Reshaping a minibinder against a polyketide cyclase family protein

The target is a polyketide cyclase / dehydrase and lipid transport protein from Intrasporangiaceae, or one domain of it: MRVGRVDVVDDTFVRGPAEDVRTALDARGLPDPGTAGWPRGCGVEEVEDRGAKGVRWVSTGRLVGSMEIWLEPVPGGTLVHHYVRGAGRHPWRSPATLARDHTVGWKRLVHEVKDEIEGRAQTAG

The starting binder has 65 residues: DLLRIKKKVKEILKERGLNPYDFKIIAIENGIVYIRVRNIDVDDDPDEPQKRYKMLQVPLEKLLQ

This is the structural model for those sequences.
Amino acid sequence: MRVGRVDVVDDTFVRGPAEDVRTALDARGLPDPGTAGWPRGCGVEEVEDRGAKGVRWVSTGRLVGSMEIWLEPVPGGTLVHHYVRGAGRHPWRSPATLARDHTVGWKRLVHEVKDEIEGRAQTAG
Amino acid sequence: DLLRIKKKVKEILKERGLNPYDFKIIAIENGIVYIRVRNIDVDDDPDEPQKRYKMLQVPLEKLLQ
């Protein structure tokens, strides 16, 4: 059992409104294990839905802690903030590996959202 | 360049009494530099991790002076 702290922080600029970002994230099925870089063997439960401002979850199992998406409206778009904080409890993956794998999966997902939203703006002109 | 911008950001953070040693330039968009700064005066809250950070917007032109 590899036990220790997992701490992920990511910020991504999306040239579009927070409501569109939230809709695109919802369409991708967050927080579905295995699709958004969530570690396999985790249960996740939504604890607060803030609408266009974001959402918070708690996780259990191989990662015990909290997860958050905060959508900050800014000039020209939205800053998408992602926080994961907890304890890794994987039989053979280190906490650092869990954090890295989640970061990679999250970056793929949020950049898919970014490309989708920003592609609409480019083709609309 | 980015190194020059980071140096100027550090100077601005010092002037504002913010942490000049733990920040990240998140994005530069539409002439605005977005900066995340670790807030040293806030205890770590595992349920509210965003409270550890302060978000800043600084005009790019101010960083190129």

The site lies mostly on the target's strands, where V9, F13, W70, V74, L79 and Y83 offer packing surfaces among the charged D11, R15, E68, E72 and R85. The binder meets it with three strands and a loop. Structures and binding effects here are computed, and however reasonable they look, none has been measured. Each step mutates the parent sequence, meaning the best binder so far.

What comes of Q to H at position 50 and Y to F at position 53? In the binder's loop, Q50 rests on target W70 and Y83, while Y53, in its third strand, covers target V9 and Y83. The pair is computed to be favorable and is kept. H50 hydrogen bonds to target E68 and still touches Y83, and F53 preserves the old ring's contacts. The new hydrogen bond may explain the gain, though neither mutation is tested alone.

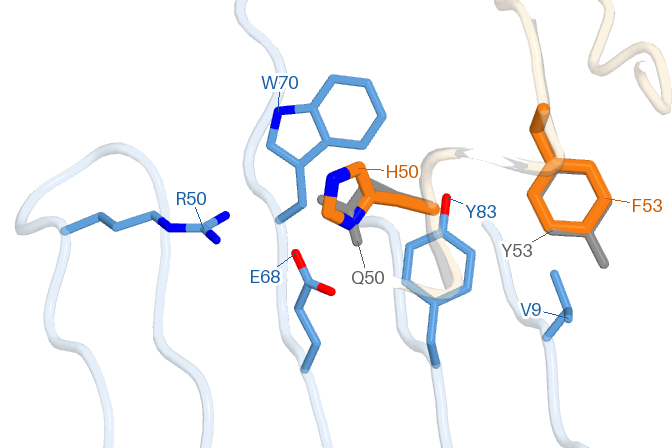
Q to H at position 50 and Y to F at position 53, with old side chains gray, new ones orange, and target residues, including V9, E68 and Y83, blue. Each close-up shows one of several predicted models, with close polar atoms joined by dashes; the discussion ignores those that don't recur across predictions.

How does the binder take E to G at position 29, I to Q at position 32 and R to K at position 36? First-strand E29 touches target F13 and pairs with R15. On the second strand, I32 meets target P75, and R36 lies across target V9 and D11, forming a salt bridge with the latter. The modelled interaction gets much weaker. G29 only grazes F13, and Q32 has no lasting partner. K36 keeps the bridge and adds hydrogen bonds to target H81 and Y83, apparently too little compensation.

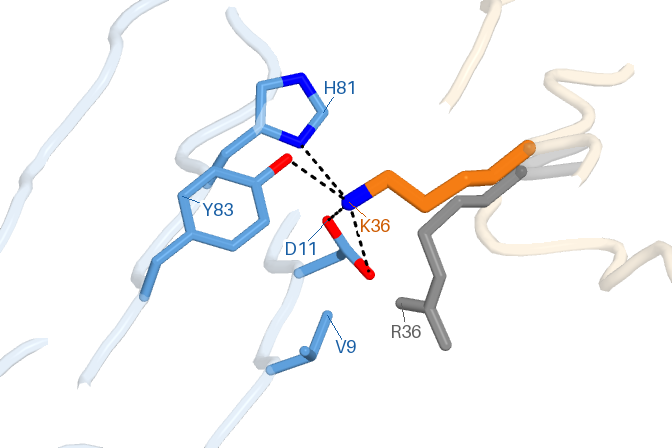
R to K at position 36, near target V9, D11, H81 and Y83.

What if R to K at position 36 comes with Q to I at position 57? Binder R36 holds target V9 and D11, while Q57 just brushes target V74 and P75. This version is inferior by the score. K36 again bonds to D11, H81 and Y83 but leaves V9, and I57 finds no steady contact. Lysine may be a poor substitute for arginine's broad, flat tip.

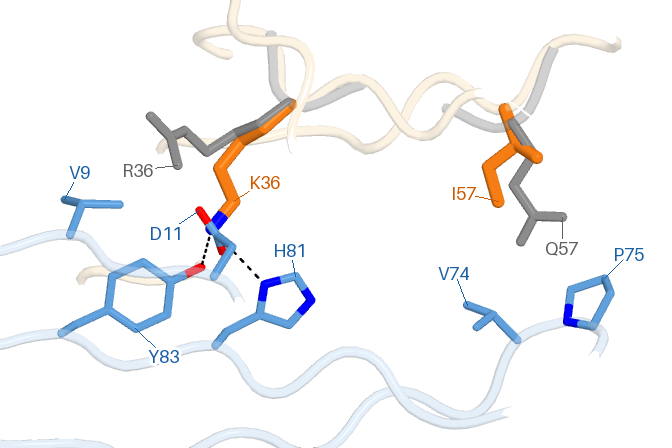
R to K at position 36 and Q to I at position 57, near target V9, D11 and P75.

What follows from E to G at position 29 with R to M at position 36? The old residues form salt bridges to target R15 and D11, respectively. The step is predicted to be very harmful, and the binder cannot be placed reliably. Losing both charge pairs is a plausible cause.

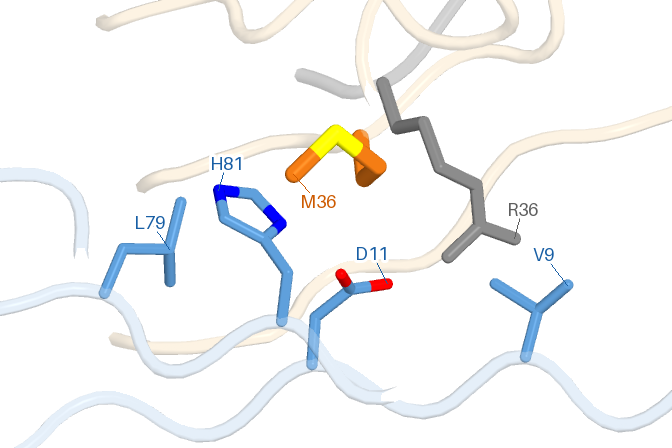
R to M at position 36, near target V9, D11 and L79.

And E to L at position 29 with Y to G at position 34? Binder E29 meets target F13 and R15, while second-strand Y34 nestles against target F13, V74 and L79 and bonds to the backbone of P75. The result is computed to be strongly unfavorable, with no trustworthy arrangement of the complex. Glycine probably empties a hydrophobic patch and loosens the strand, and leucine cannot form a salt bridge.

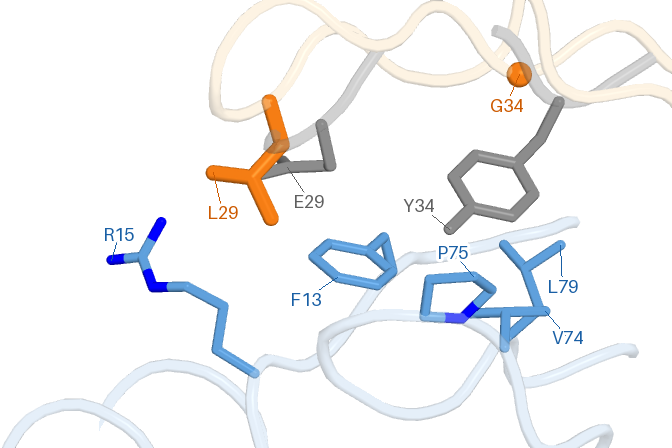
E to L at position 29 and Y to G at position 34, near target F13, R15 and L79.

How does the loop respond to P to N at position 46 and P to G at position 49? Binder P46 skims target S66 and R85, and P49 leans on target Y83. The modelled interaction gets stronger, and both mutations carry forward. N46 hardly meets the target, but the backbones of binder G49, D44 and D47 gain hydrogen bonds to target E68, R85 and S66, respectively. Without the rigid prolines, the loop may settle better, even though binder R52 loses its salt bridge to target D7.

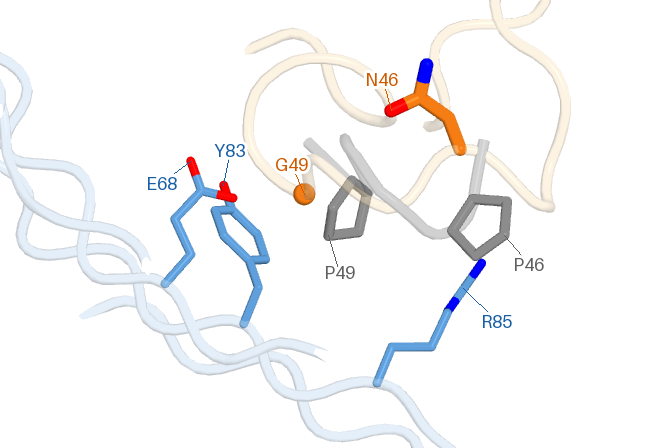
P to N at position 46 and P to G at position 49, near target E68, Y83 and R85.

What is the effect of Y to D at position 21, E to D at position 29 and M to S at position 55? Binder Y21 has no steady target contact, E29 meets target F13 and R15, and third-strand M55 lies against target E72 and H81. The trio is superior by the score and joins the parent sequence. D21 stays unengaged, D29 keeps both partners, and S55 hydrogen bonds to E72. A small hydroxyl group may suit that acidic neighbor, but the credit cannot be assigned to one mutation.

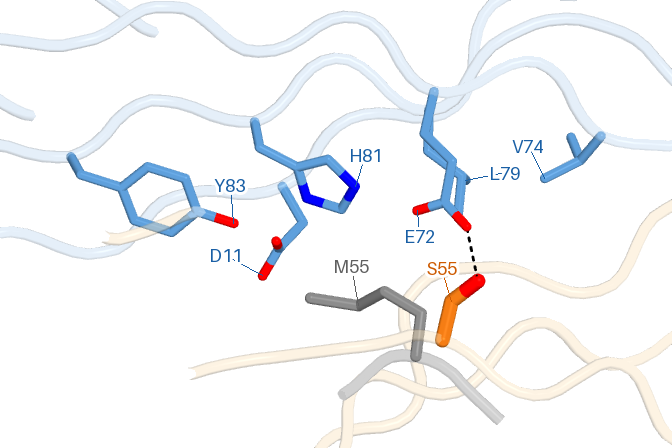
M to S at position 55, near target E72, L79 and H81.

Where do D to Q at position 29, D to E at position 47 and H to D at position 50 lead? Binder D29 pairs with target R15, the D47 backbone bonds to target R56, and H50 engages target E68 and W70. The combination is predicted to be harmful. Q29 loses the salt bridge, and the E47 backbone bonds to target R85 instead. D50 pairs with target R50 and R56 but sits close to E68, so repulsion may add to the cost of releasing R15.

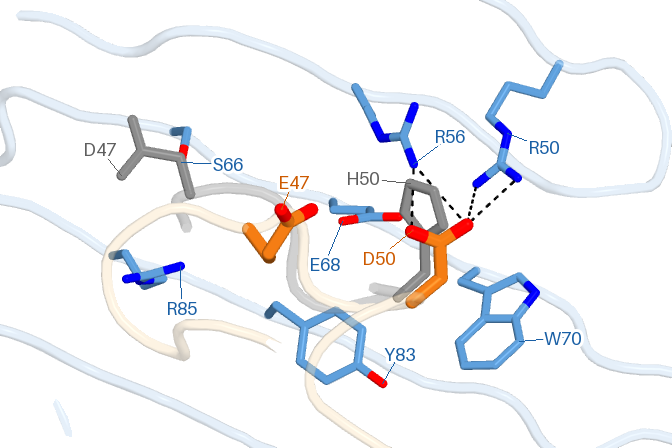
H to D at position 50 and D to E at position 47, near target R50, R56, E68 and R85.

What about D to M at position 44 and F to Y at position 53? Binder D44 holds target R85 by backbone and side chain, and F53 covers target V9 and Y83. The step is predicted to be harmless but no improvement, so the parent sequence stays. M44 retains the backbone bond and Y53 the packing, suggesting that this salt bridge is dispensable and either ring serves.

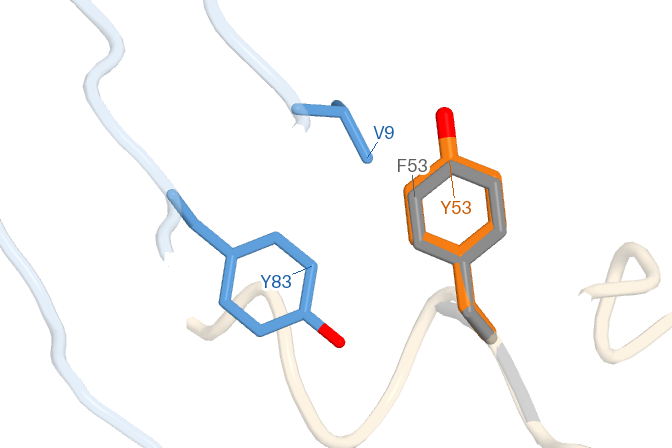
F to Y at position 53, near target V9 and Y83.

How do D to E at position 29, D to P at position 43 and H to R at position 50 fare? Binder D29 meets target F13 and R15, D43 has no regular partner, and H50 contacts target E68 and W70. The modelled interaction is about unchanged, and nothing is adopted. E29 keeps its partners and P43 gains none. Binder R50 still touches W70, bonds to E68 through its backbone and pairs with target E48, an attraction perhaps offset by the target's own R50 nearby.

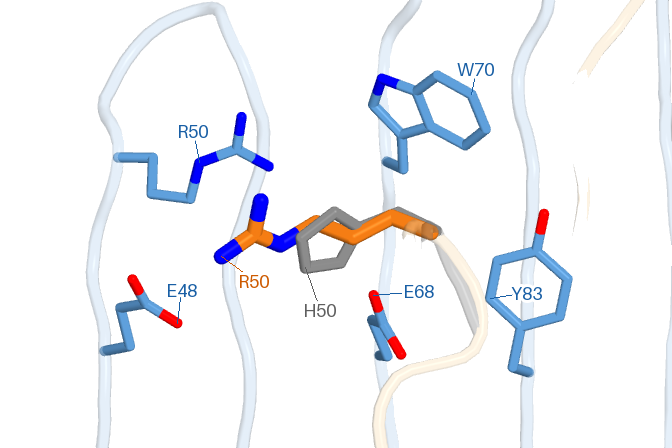
H to R at position 50, near target E48, R50, E68 and W70.

Suppose D to E at position 29 comes with H to P at position 50? Binder D29 pairs with target R15, and H50 hydrogen bonds to target E68. This is computed to be unfavorable. E29 keeps the bridge, while P50 touches target E68, W70 and Y83 but cannot donate a hydrogen bond. Since E29 is tolerated in the previous step, proline is the likelier cause.

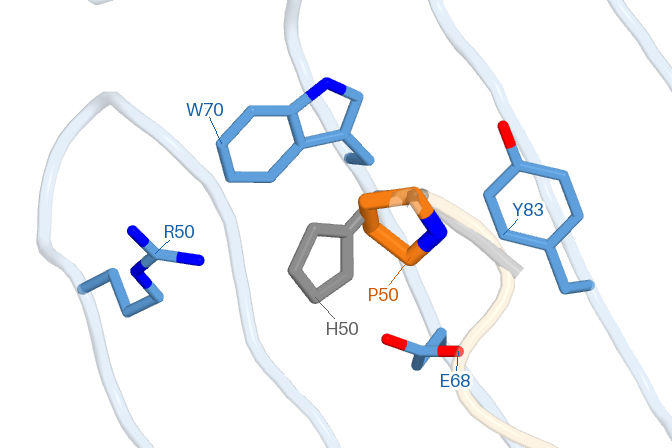
H to P at position 50, near target E68, W70 and Y83.

What happens with Y to I at position 34, G to I at position 49 and S to N at position 55? Binder Y34 covers target F13, V74 and L79 and now bonds to the G76 backbone, while G49 and S55 bond to target E68 and E72, respectively. The design is far inferior by the score. I34 loses V74 and G76, I49 trades its bond for contact with target Y83 and R85, and N55 still reaches E72. The missing ring and a bulkier loop are both suspects.

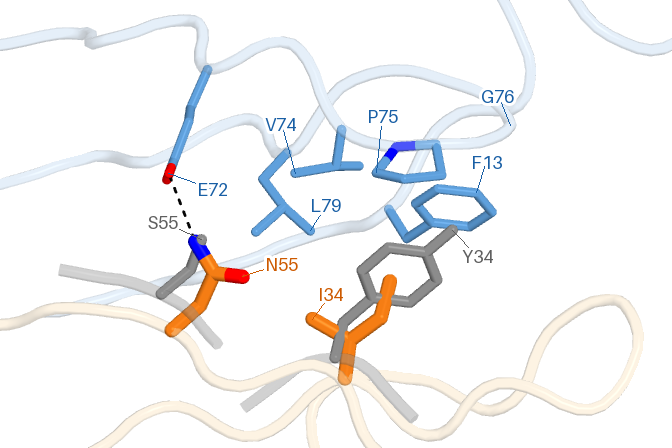
Y to I at position 34 and S to N at position 55, near target F13, E72, V74 and L79.

What do D to A at position 44, F to K at position 53 and Q to R at position 57 bring? Binder D44 holds target R85, F53 sits on target V9 and Y83, and Q57 rests against target P75. The modelled interaction gets far weaker, leaving no dependable structure to inspect. Because the acid at position 44 seems dispensable, suspicion falls on the new positive charges, especially lysine in place of a packed ring.

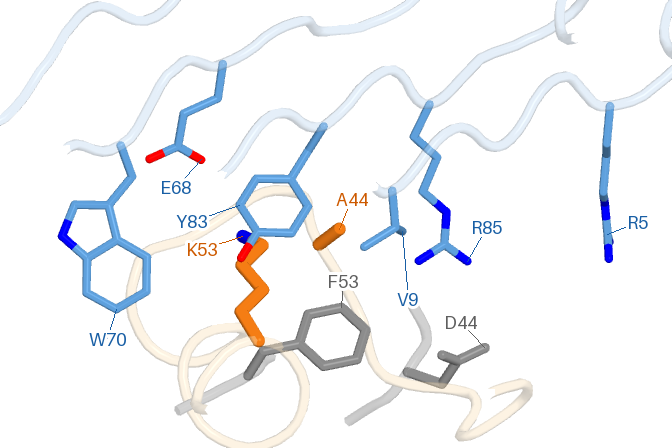
F to K at position 53 and D to A at position 44, near target V9, Y83 and R85.

How about R to L at position 52 and S to R at position 55? Binder R52 lies against target R85 despite their like charges, and S55 bonds to target E72. The pair is predicted to be harmful. L52 still touches R85, and R55 pairs with E72 and meets target H81. However, binder Y34 and R36 lose packing against target F13 and D11, so the long arginine may disturb the neighboring strand.

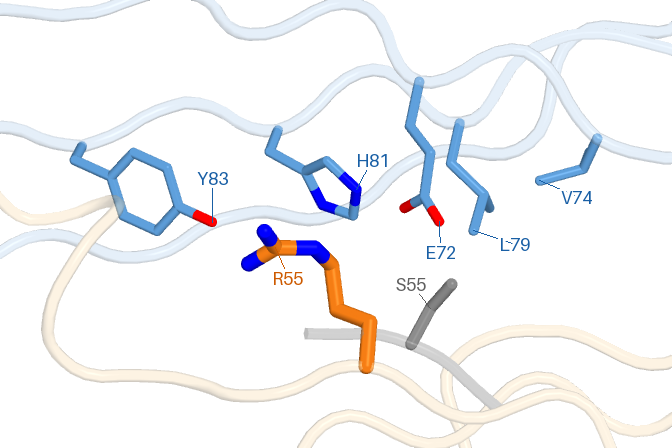
S to R at position 55, near target E72 and H81.

What results from R to K at position 36 with R to D at position 52? Binder R36 spans target V9 and D11, and R52 adjoins target R85. The step is computed to be highly unfavorable. The binder shifts, K36 holds only D11, D52 finds no stable partner, and binder D44 releases R85. An acid might be expected to attract R85, but packing there may matter more.

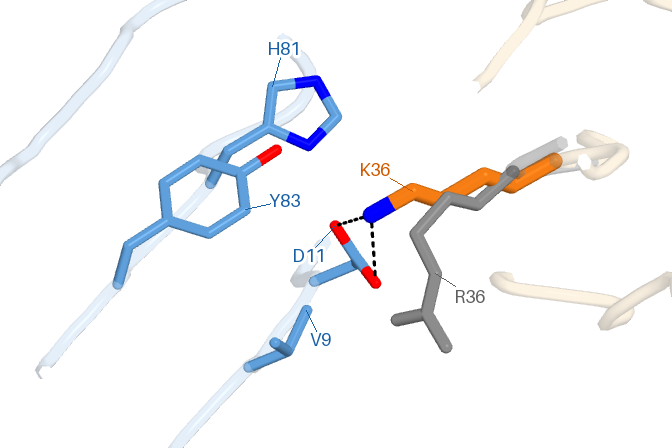
R to K at position 36, near target V9 and D11.

What do D to N at position 22 and H to R at position 50 do? Binder D22 lacks a steady contact, while H50 meets target E68 and W70. The design is about level by the score, and the parent sequence stands. N22 remains unengaged. Binder R50 pairs with target E48 and E68 but approaches target R50 and R56, so attraction and repulsion may cancel.

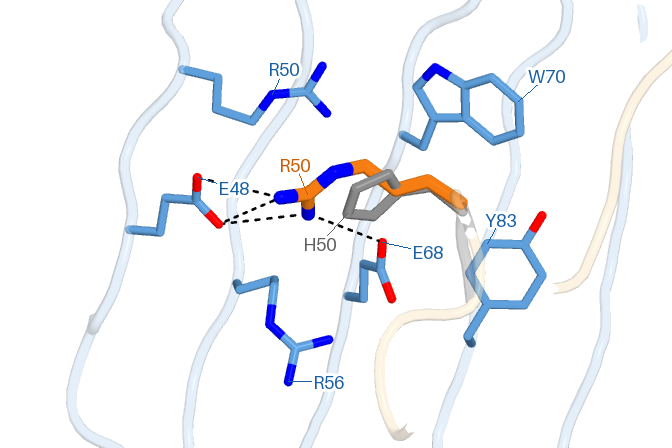
H to R at position 50, near target E48, R50, R56 and E68.

The best design, far superior to the start by the score and with a confidently predicted interface, carries the new residues D21, D29, N46, G49, H50, F53 and S55: DLLRIKKKVKEILKERGLNPDDFKIIAIDNGIVYIRVRNIDVDDDNDEGHKRFKSLQVPLEKLLQ

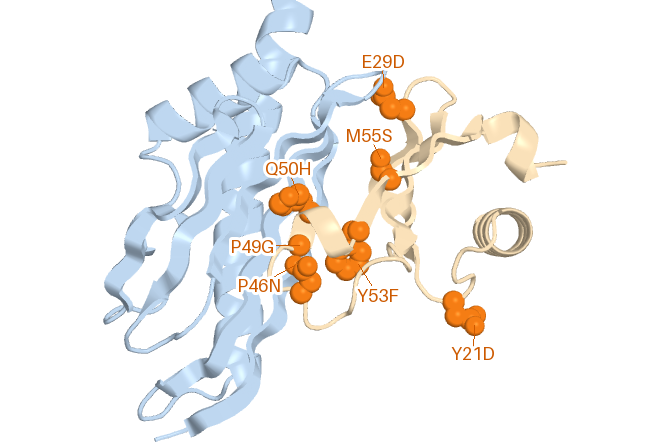
The final complex, with the target pale blue, the binder pale orange and side chains that differ from the start as orange spheres.

The predictions favor a binder whose strands cover the target's hydrophobic surface and pair with the charges beside it. Binder I26 and A27 lie on target L79 and F13, tyrosine at position 34 covers target F13, V74 and L79, and either F or Y at position 53 covers target V9 and Y83. An acid, D or E, at position 29 pairs with target R15, and arginine at position 36 pairs with target D11 while reaching V9.

Elsewhere the predictions favor hydrogen bond donors facing the target's acids: the glycine backbone at position 49 and H or R at position 50 for target E68, and a small serine at position 55 for target E72. Since the mutations come in groups, each preference is an inference. On that evidence, avoid removing the acid at position 29, the rings at 34 and 53 or the arginines at 36 and 52, and avoid aspartate or proline at 50 and bulky side chains at 49 and 55.